# An antibody Fv against a Luteimonas DUF2188 domain-containing protein

Target sequence: MSRELIEIEAVGDGWLVRSGDACQVFVTKFQAIEQAYMLATRRYVQTGCPTGVQVPVSGSGPVIVGTCG

Starting Fv, numbered sequentially along each chain: VH: EVQLVESGGDLVKPGGSLKLSCAASGFTSEYYLDSWVRQTPDKRLEWVATISGDGSMTYYPDTVKGRFTISRDNAKNTLYLQMSSLKSEDTAMYYCTRESVLYTEEFLKEAYWGQGTSVTVSS VL: NIMMTQSPSSLAVSAGEKVTMNCKSSQSLFSLLFGKNSLAWYQQKPGQSPKLLIYWASTRDSGVPDRFTGSGSGTDFTLTISSVQTEDLAVYYCHQRLSFSSSTFGGGTKLEIK

Predicted complex (target, then binder):
Amino acid sequence: MSRELIEIEAVGDGWLVRSGDACQVFVTKFQAIEQAYMLATRRYVQTGCPTGVQVPVSGSGPVIVGTCG
Amino acid sequence: EVQLVESGGDLVKPGGSLKLSCAASGFTSEYYLDSWVRQTPDKRLEWVATISGDGSMTYYPDTVKGRFTISRDNAKNTLYLQMSSLKSEDTAMYYCTRESVLYTEEFLKEAYWGQGTSVTVSS
Amino acid sequence: NIMMTQSPSSLAVSAGEKVTMNCKSSQSLFSLLFGKNSLAWYQQKPGQSPKLLIYWASTRDSGVPDRFTGSGSGTDFTLTISSVQTEDLAVYYCHQRLSFSSSTFGGGTKLEIK
């Protein structure tokens, strides 16, 4: 079973959190990270499917930083 | 190497105010939290404030909420703790700390502590 | 609010002896997201600030000698020093940070060397 990634990316003046077809924009990256951590955990508890969080890192590009399952 | 240097500790009277500073140098990650942690005379460690690296998120325990304000000036690489309505119970060594919040094979757990600045609240 | 309880409050041993100290939390410290327990151990030598020894319950920080071992999970955690050296005289604190808004230290265990 493939891992569902909760993806964070910078967009305009905000930070997008993407989970499948759903997305939400936050004013700051730390708000986005905190929300993504909660969403990945909640989704895994509710569905049993593996999840993870992907964040942008300056100079490196996107990095997976946490996984459930 | 991250280095943290606190300053501004002093003797103050109850009800007084004091602002602590923490000068930071050296960065290894863009994803971190900075905190103030105090050590009371009985050697207990107590967390008193946290701020995200970009300054957008702040957190406080109930013991200091409404009296203490954490802030930062990233142009100066400096963290602050504004304390008001000081009580004798606030007497402690105040440390600033930095810890990473992003953990991968590329980003290990990092936790840095300054040397502390002493605050005494006494009549 | 997560409470952290350490035991014993103090102990004294001879150099070369094995030491075990305990930390108990009022709720599980296991993070599903990281697959690890959000528990750290700090060492504070006399006149110094606390220094990170162990994080994620069992991972030694860089430069920490192999004689320091962290173990446990959920609510019960142990720091073991397999052969105590004279320079290990310190107070040892456990610490939790399960979320950005939560940080709690244990009351400490003072280790003395005869």

Every structure and every effect on binding described here comes from computation, not from experiment.

## The heavy-chain loops and CDR-L1

If VH D54G, Y59P and L102R go ahead, the reference, for now the starting Fv, is predicted to remain by far the better binder. In the reference, VH D54 lies against target F30, VH Y59 hydrogen-bonds to target E34, and VH L102 covers target V55 and V65. The mutant cannot be placed reliably. Losing a hydrogen-bond donor and pushing a charge onto valines are both plausible costs.

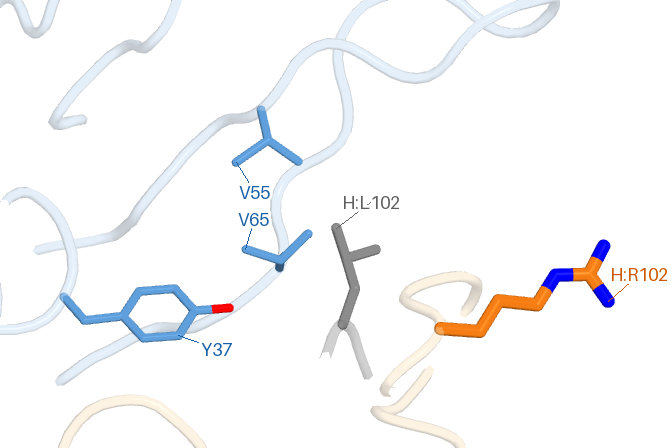
VH L102R laid onto the reference pose near target Y37, V55 and V65, with the old side chain gray, the new one orange and the target blue. Each close-up shows one of several predicted models, with close polar atoms joined by dashes; the text counts only contacts that most of the models share.

For the binder carrying VH Y31R, VH L33I and VL L33V, predicted association is strongly disfavored. VH L33 has no steady contact, but VH Y31 touches target K29, I33 and V57 and hydrogen-bonds to the P56 backbone. VL L33 sits against target Y37 and G66 to C68, with a backbone-to-backbone hydrogen bond to T67. No dependable pose emerges; arginine may be repelled by target K29, and valine may reach too little of the surface.

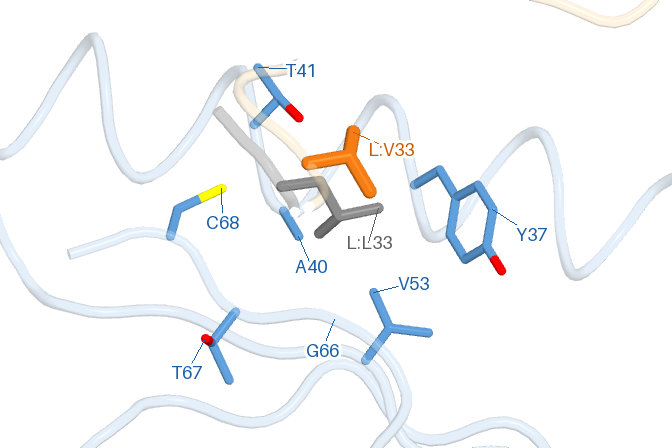
VL L33V overlaid on the reference pose, near target Y37 and G66 to C68.

The mutant with VH M57R, VH T104E and VL L33N is classed as strongly affinity-reducing in the model. The original residues touch target Q31, V65 and the Y37 region, respectively. The new pose is uncertain, but burying charged or polar groups there could cost more in lost hydration than it returns.

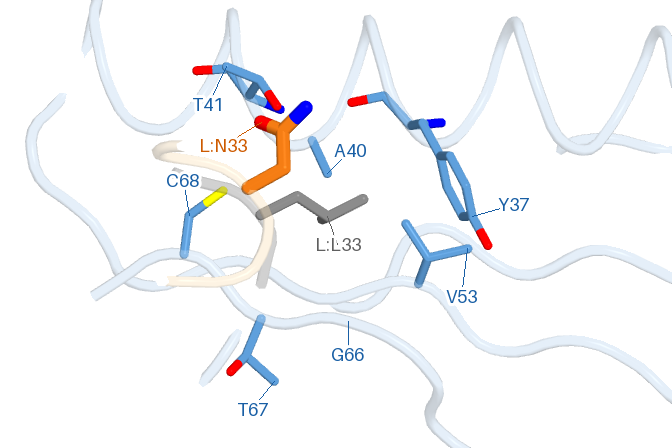
VL L33N superimposed on the reference pose, beside target Y37 and T67.

Relative to the reference, VH Y103L, VH T104L and VL L33P are predicted to disfavor complex formation greatly. VH Y103 grazes target V65 and VH T104 rests on it. The mutant's placement is unresolved. Proline lacks a backbone NH and restricts the loop, so it may disrupt the pairing with target T67.

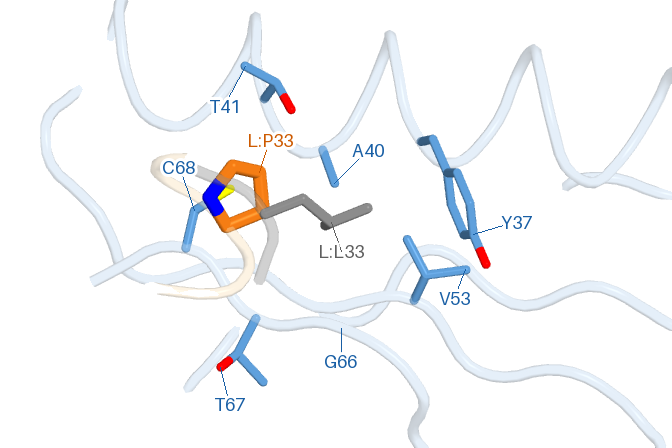
VL L33P on the reference pose, with target Y37 and G66 to C68.

## The helix face around target F30

The computed verdict on VH M57L, L108P and A111F is improved binding, and this mutant becomes the reference. Methionine at VH 57 touches target Q31, whereas leucine also reaches F30 and E34. Its branched, nonpolar side chain may fit this helix face more snugly. VH 108 and 111 have no steady target contact before or after, though indirect contributions remain possible.

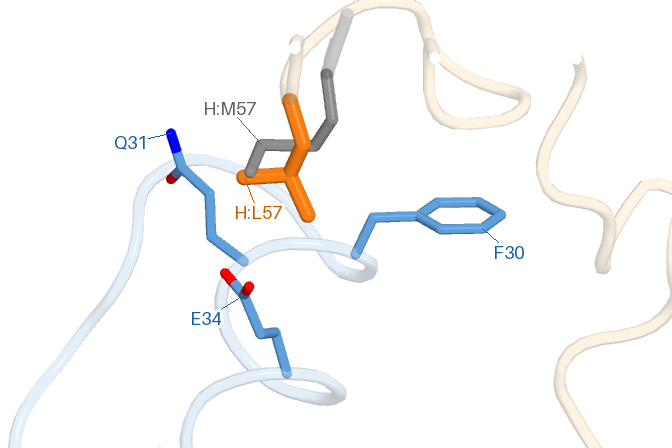
VH M57L beside target F30, Q31 and E34.

Looking at VH E30Y, VH Y31S and VL L33Y, the predicted binding verdict is very unfavorable. In the new reference, VH E30 only brushes target F30, while VH Y31 lies along target K29 and hydrogen-bonds to it. No trustworthy pose results. Serine gives up the ring's broad surface, and tyrosine may crowd the VL 33 site by target Y37.

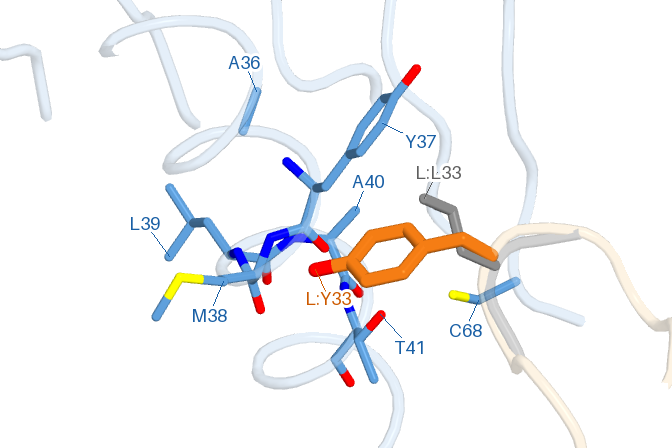
VL L33Y laid onto the reference pose, near target Y37, A40 and T41.

If VH S52T, VH G53K and VL L33Y go ahead, the reference is expected to bind far better. VH S52 rests against target F30, and VH G53 skims it. The mutant's pose is uncertain, but larger residues may not fit so close to that ring. VL L33Y recurs, again with companions that obscure its own effect.

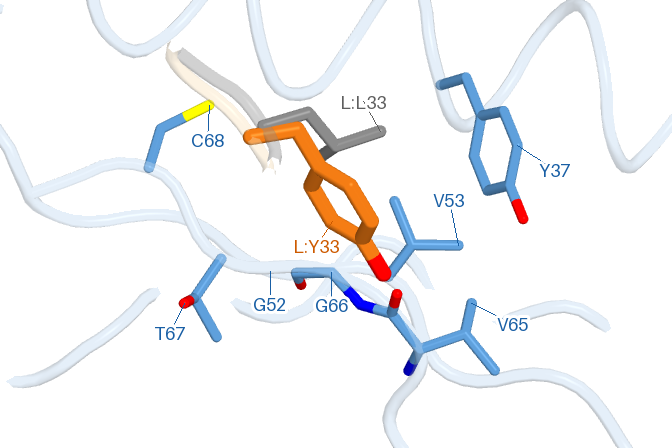
VL L33Y overlaid on the reference pose, near target Y37, V53 and T67.

With VH Y31F, VH L57R and VL L32I, modelled association is heavily disfavored. VH F31 touches target K29, I33 and V57 but lacks the hydroxyl for hydrogen bonding. VH R57 forms a salt bridge with target E34, and VL I32 adds target C68 to its T41 and Y44 contacts. Around target F30, VH D54 loses contact while VH L33 and VL F100 gain it. An exposed salt bridge may not repay the lost hydrogen bond, though the contacts hardly explain so large a drop.

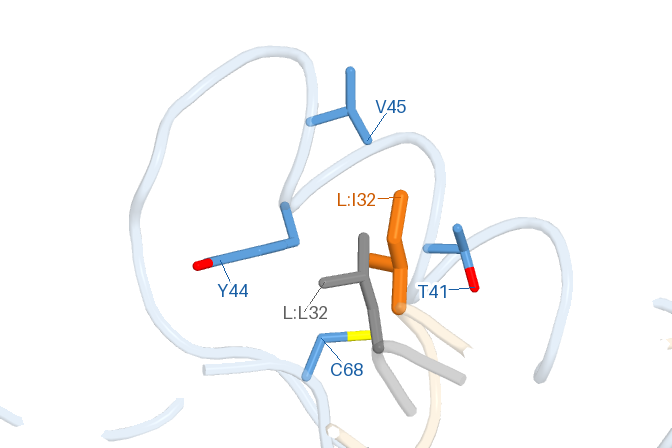
VL L32I beside target T41, Y44, V45 and C68.

## CDR-H3 and the surroundings of target F30

The mutant with VH K109Y, VH E110D and VL S31N is classed as strongly affinity-enhancing in the model and becomes the reference. None of these positions steadily touches the target, before or after. Elsewhere, VH L102 picks up target V55 and VL L33 picks up target V53, while VH T104 and F107 release target V65 and V57. The loops may settle so that the leucines seat better, but no single substitution can take the credit.

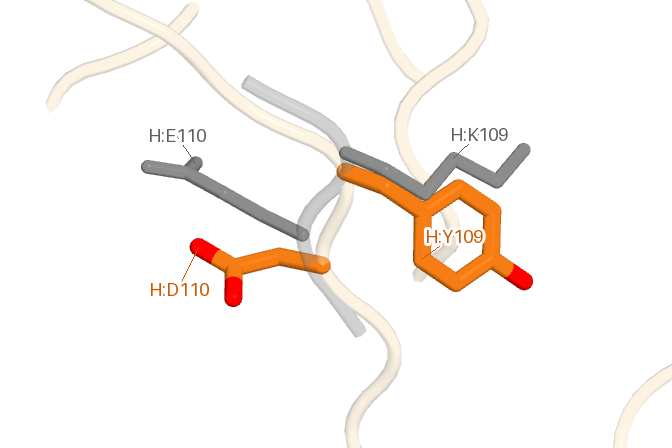
VH K109Y and E110D, with no target residue close enough to be drawn.

Against this reference, VH Y32F, S52I and G53F are predicted to disfavor complex formation sharply. VH 32 loses its faint touch on target F30, VH I52 keeps that contact, and VH F53 meets target F30 and I33. However, VH Y31, D54 and L57 lose target I33, F30 and E34, respectively. The added bulk seems to displace its neighbors.

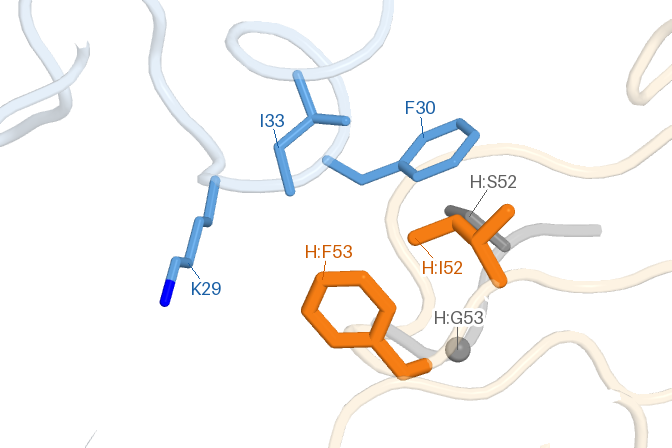
VH G53F and S52I near target K29, F30 and I33.

The computed verdict on VH Y32L, VH S52G and VL L33M is greatly reduced binding. VH 32 remains marginal, and glycine at VH 52 all but loses target F30. VL M33 keeps leucine's contacts and adds target A40, but VL L32 loses target Y44. The weakened grip on F30 and Y44 may outweigh the gains, which include VH V101 reaching target F30.

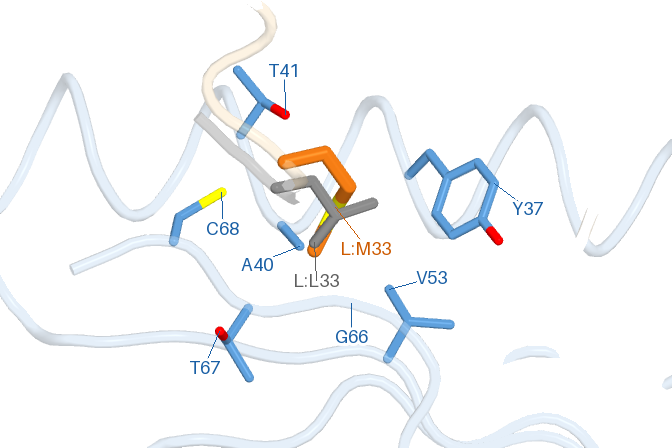
VL L33M near target Y37, A40, V53 and T67.

## Target Y37 and the neighboring helix contacts

Looking at VH V101F, VL L33T and VL F100K, the predicted verdict is strongly unfavorable. VH F101 keeps its backbone hydrogen bond to target Y37 and adds F30 and I33, while VH Y31 loses target I33. VL T33 gains a hydrogen bond to target T41 but gives up V53. VL F100 lies against target E34 and Y37, whereas lysine merely grazes E34. Complementary charge seems a poor replacement for the ring.

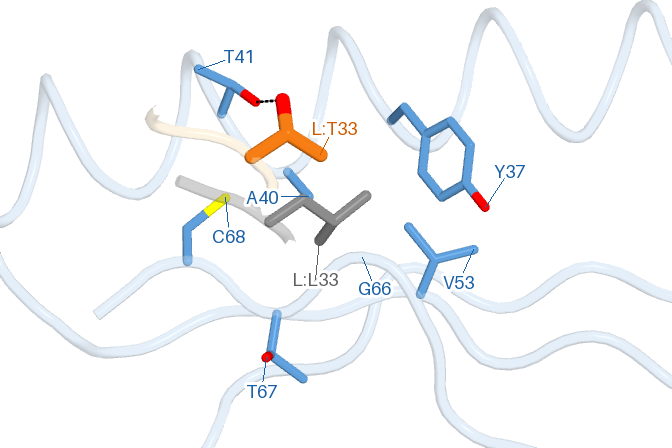
VL L33T near target Y37, T41, V53 and T67.

If VH Y31F, VH L57E and VL L32I go ahead, the reference is predicted to stay far ahead. VH F31 again loses the hydrogen bond to target K29, while VL I32 keeps leucine's contacts. VH E57 leaves target F30 and the like-charged E34 to hydrogen-bond with T28, a bond that VH S56 loses. VH E30 gains a salt bridge to target K29, but VH L102 and VL F100 lose target V55 and Y37. Both charges at VH 57 have now fared badly, though each came with the same two other substitutions.

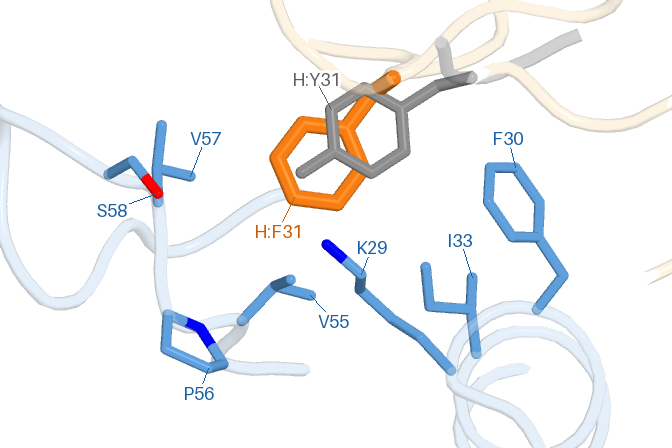
VH Y31F near target K29, I33 and V57.

For the binder carrying VH S52K, D54V and S56N, computed association is much less favorable. The original short, polar residues flank target F30 and, through VH S56, hydrogen-bond to target T28. The mutant has no reliable pose. Lysine may crowd F30, and the other changes may disturb the loop's turn.

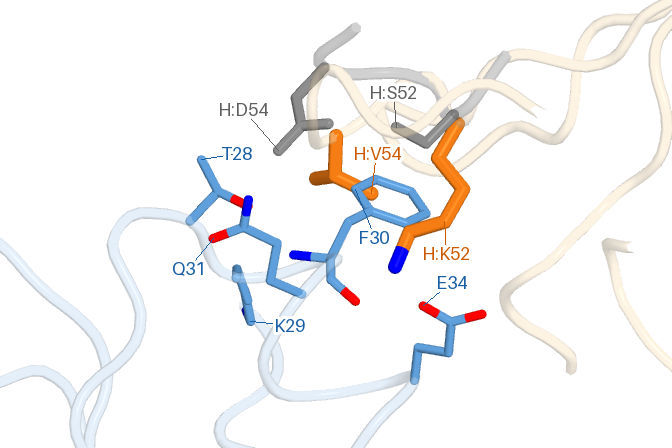
VH S52K and D54V laid onto the reference pose, near target T28 and F30.

The mutant with VH V101L, VL L33M and VL F100W is classed as strongly affinity-reducing in the model. VH L101 touches target F30 but loses the backbone hydrogen bond to Y37. VL M33 again adds target A40, and VL W100 adds target I33. Meanwhile VH Y31, VH L102 and VL L32 lose target I33, V55 and Y44, respectively, suggesting that the larger residues unseat existing contacts.

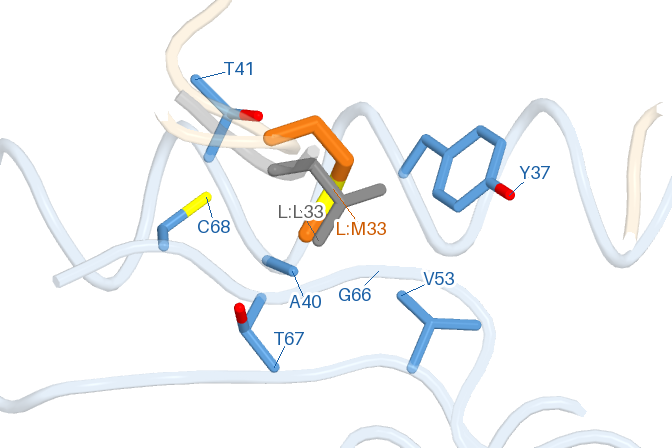
VL L33M beside target Y37, A40 and G66 to C68.

Relative to the reference, VH Y32N, S56R and Y59E are expected to disfavor complex formation severely. VH Y32 hardly meets target F30, but VH S56 and Y59 hydrogen-bond to target T28 and E34. The new pose is undetermined; arginine may be too long beside T28, and glutamate could repel E34.

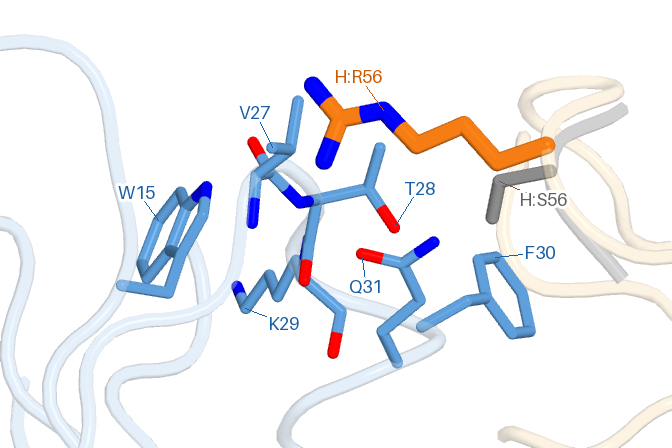
VH S56R overlaid on the reference pose, near target T28, K29 and F30.

The predicted verdict on VH Y32L, VL F34S and VL F100W is much weaker binding. VH 32 stays peripheral. VL F34 covers target Y37 and G66, whereas serine only brushes T67. VL W100 spreads onto target F30 and I33, but the pose shifts: VH Y31 loses its hydrogen bond to target K29, and VH L57 and L102 lose target Q31 and V55. Removing one ring and enlarging another may tilt the Fv.

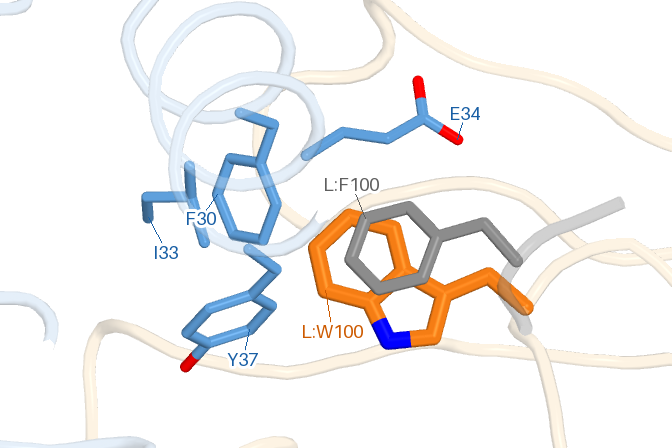
VL F100W beside target F30, I33, E34 and Y37.

## The whole interface

The best design carries VH M57L, L108P, K109Y, E110D and A111F with VL S31N. It has a confidently modelled interface and is predicted to bind far better than the starting Fv.

Final sequence: VH: EVQLVESGGDLVKPGGSLKLSCAASGFTSEYYLDSWVRQTPDKRLEWVATISGDGSLTYYPDTVKGRFTISRDNAKNTLYLQMSSLKSEDTAMYYCTRESVLYTEEFPYDFYWGQGTSVTVSS VL: NIMMTQSPSSLAVSAGEKVTMNCKSSQSLFNLLFGKNSLAWYQQKPGQSPKLLIYWASTRDSGVPDRFTGSGSGTDFTLTISSVQTEDLAVYYCHQRLSFSSSTFGGGTKLEIK

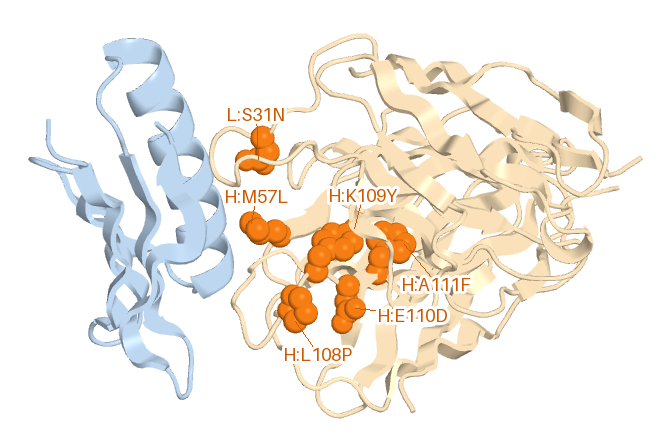
The final complex, with the target pale blue, the binder pale orange and side chains that differ from the start as orange spheres.

Because every mutant combines substitutions, preferences at single positions are inferences. The predictions favor nonpolar cover around target Y37: leucine at VL 33, with its backbone bonded to target T67, and phenylalanine at VL 34 and 100. Valine at VH 101 keeps a backbone hydrogen bond to target Y37. Leucines also suit VH 102 on target V55 and V65, VL 32 on target T41 and Y44, and VH 57 on target F30, Q31 and E34.

Around target F30, the predictions favor the compact VH S52, G53 and D54, with hydrogen bonds from VH Y31, S56 and Y59 to target K29, T28 and E34. They argue against crowding F30, putting charges in place of nonpolar contacts, or removing those hydroxyls. Extra contacts often come at a neighbor's expense, and the largest predicted gain comes from positions with no steady target contact.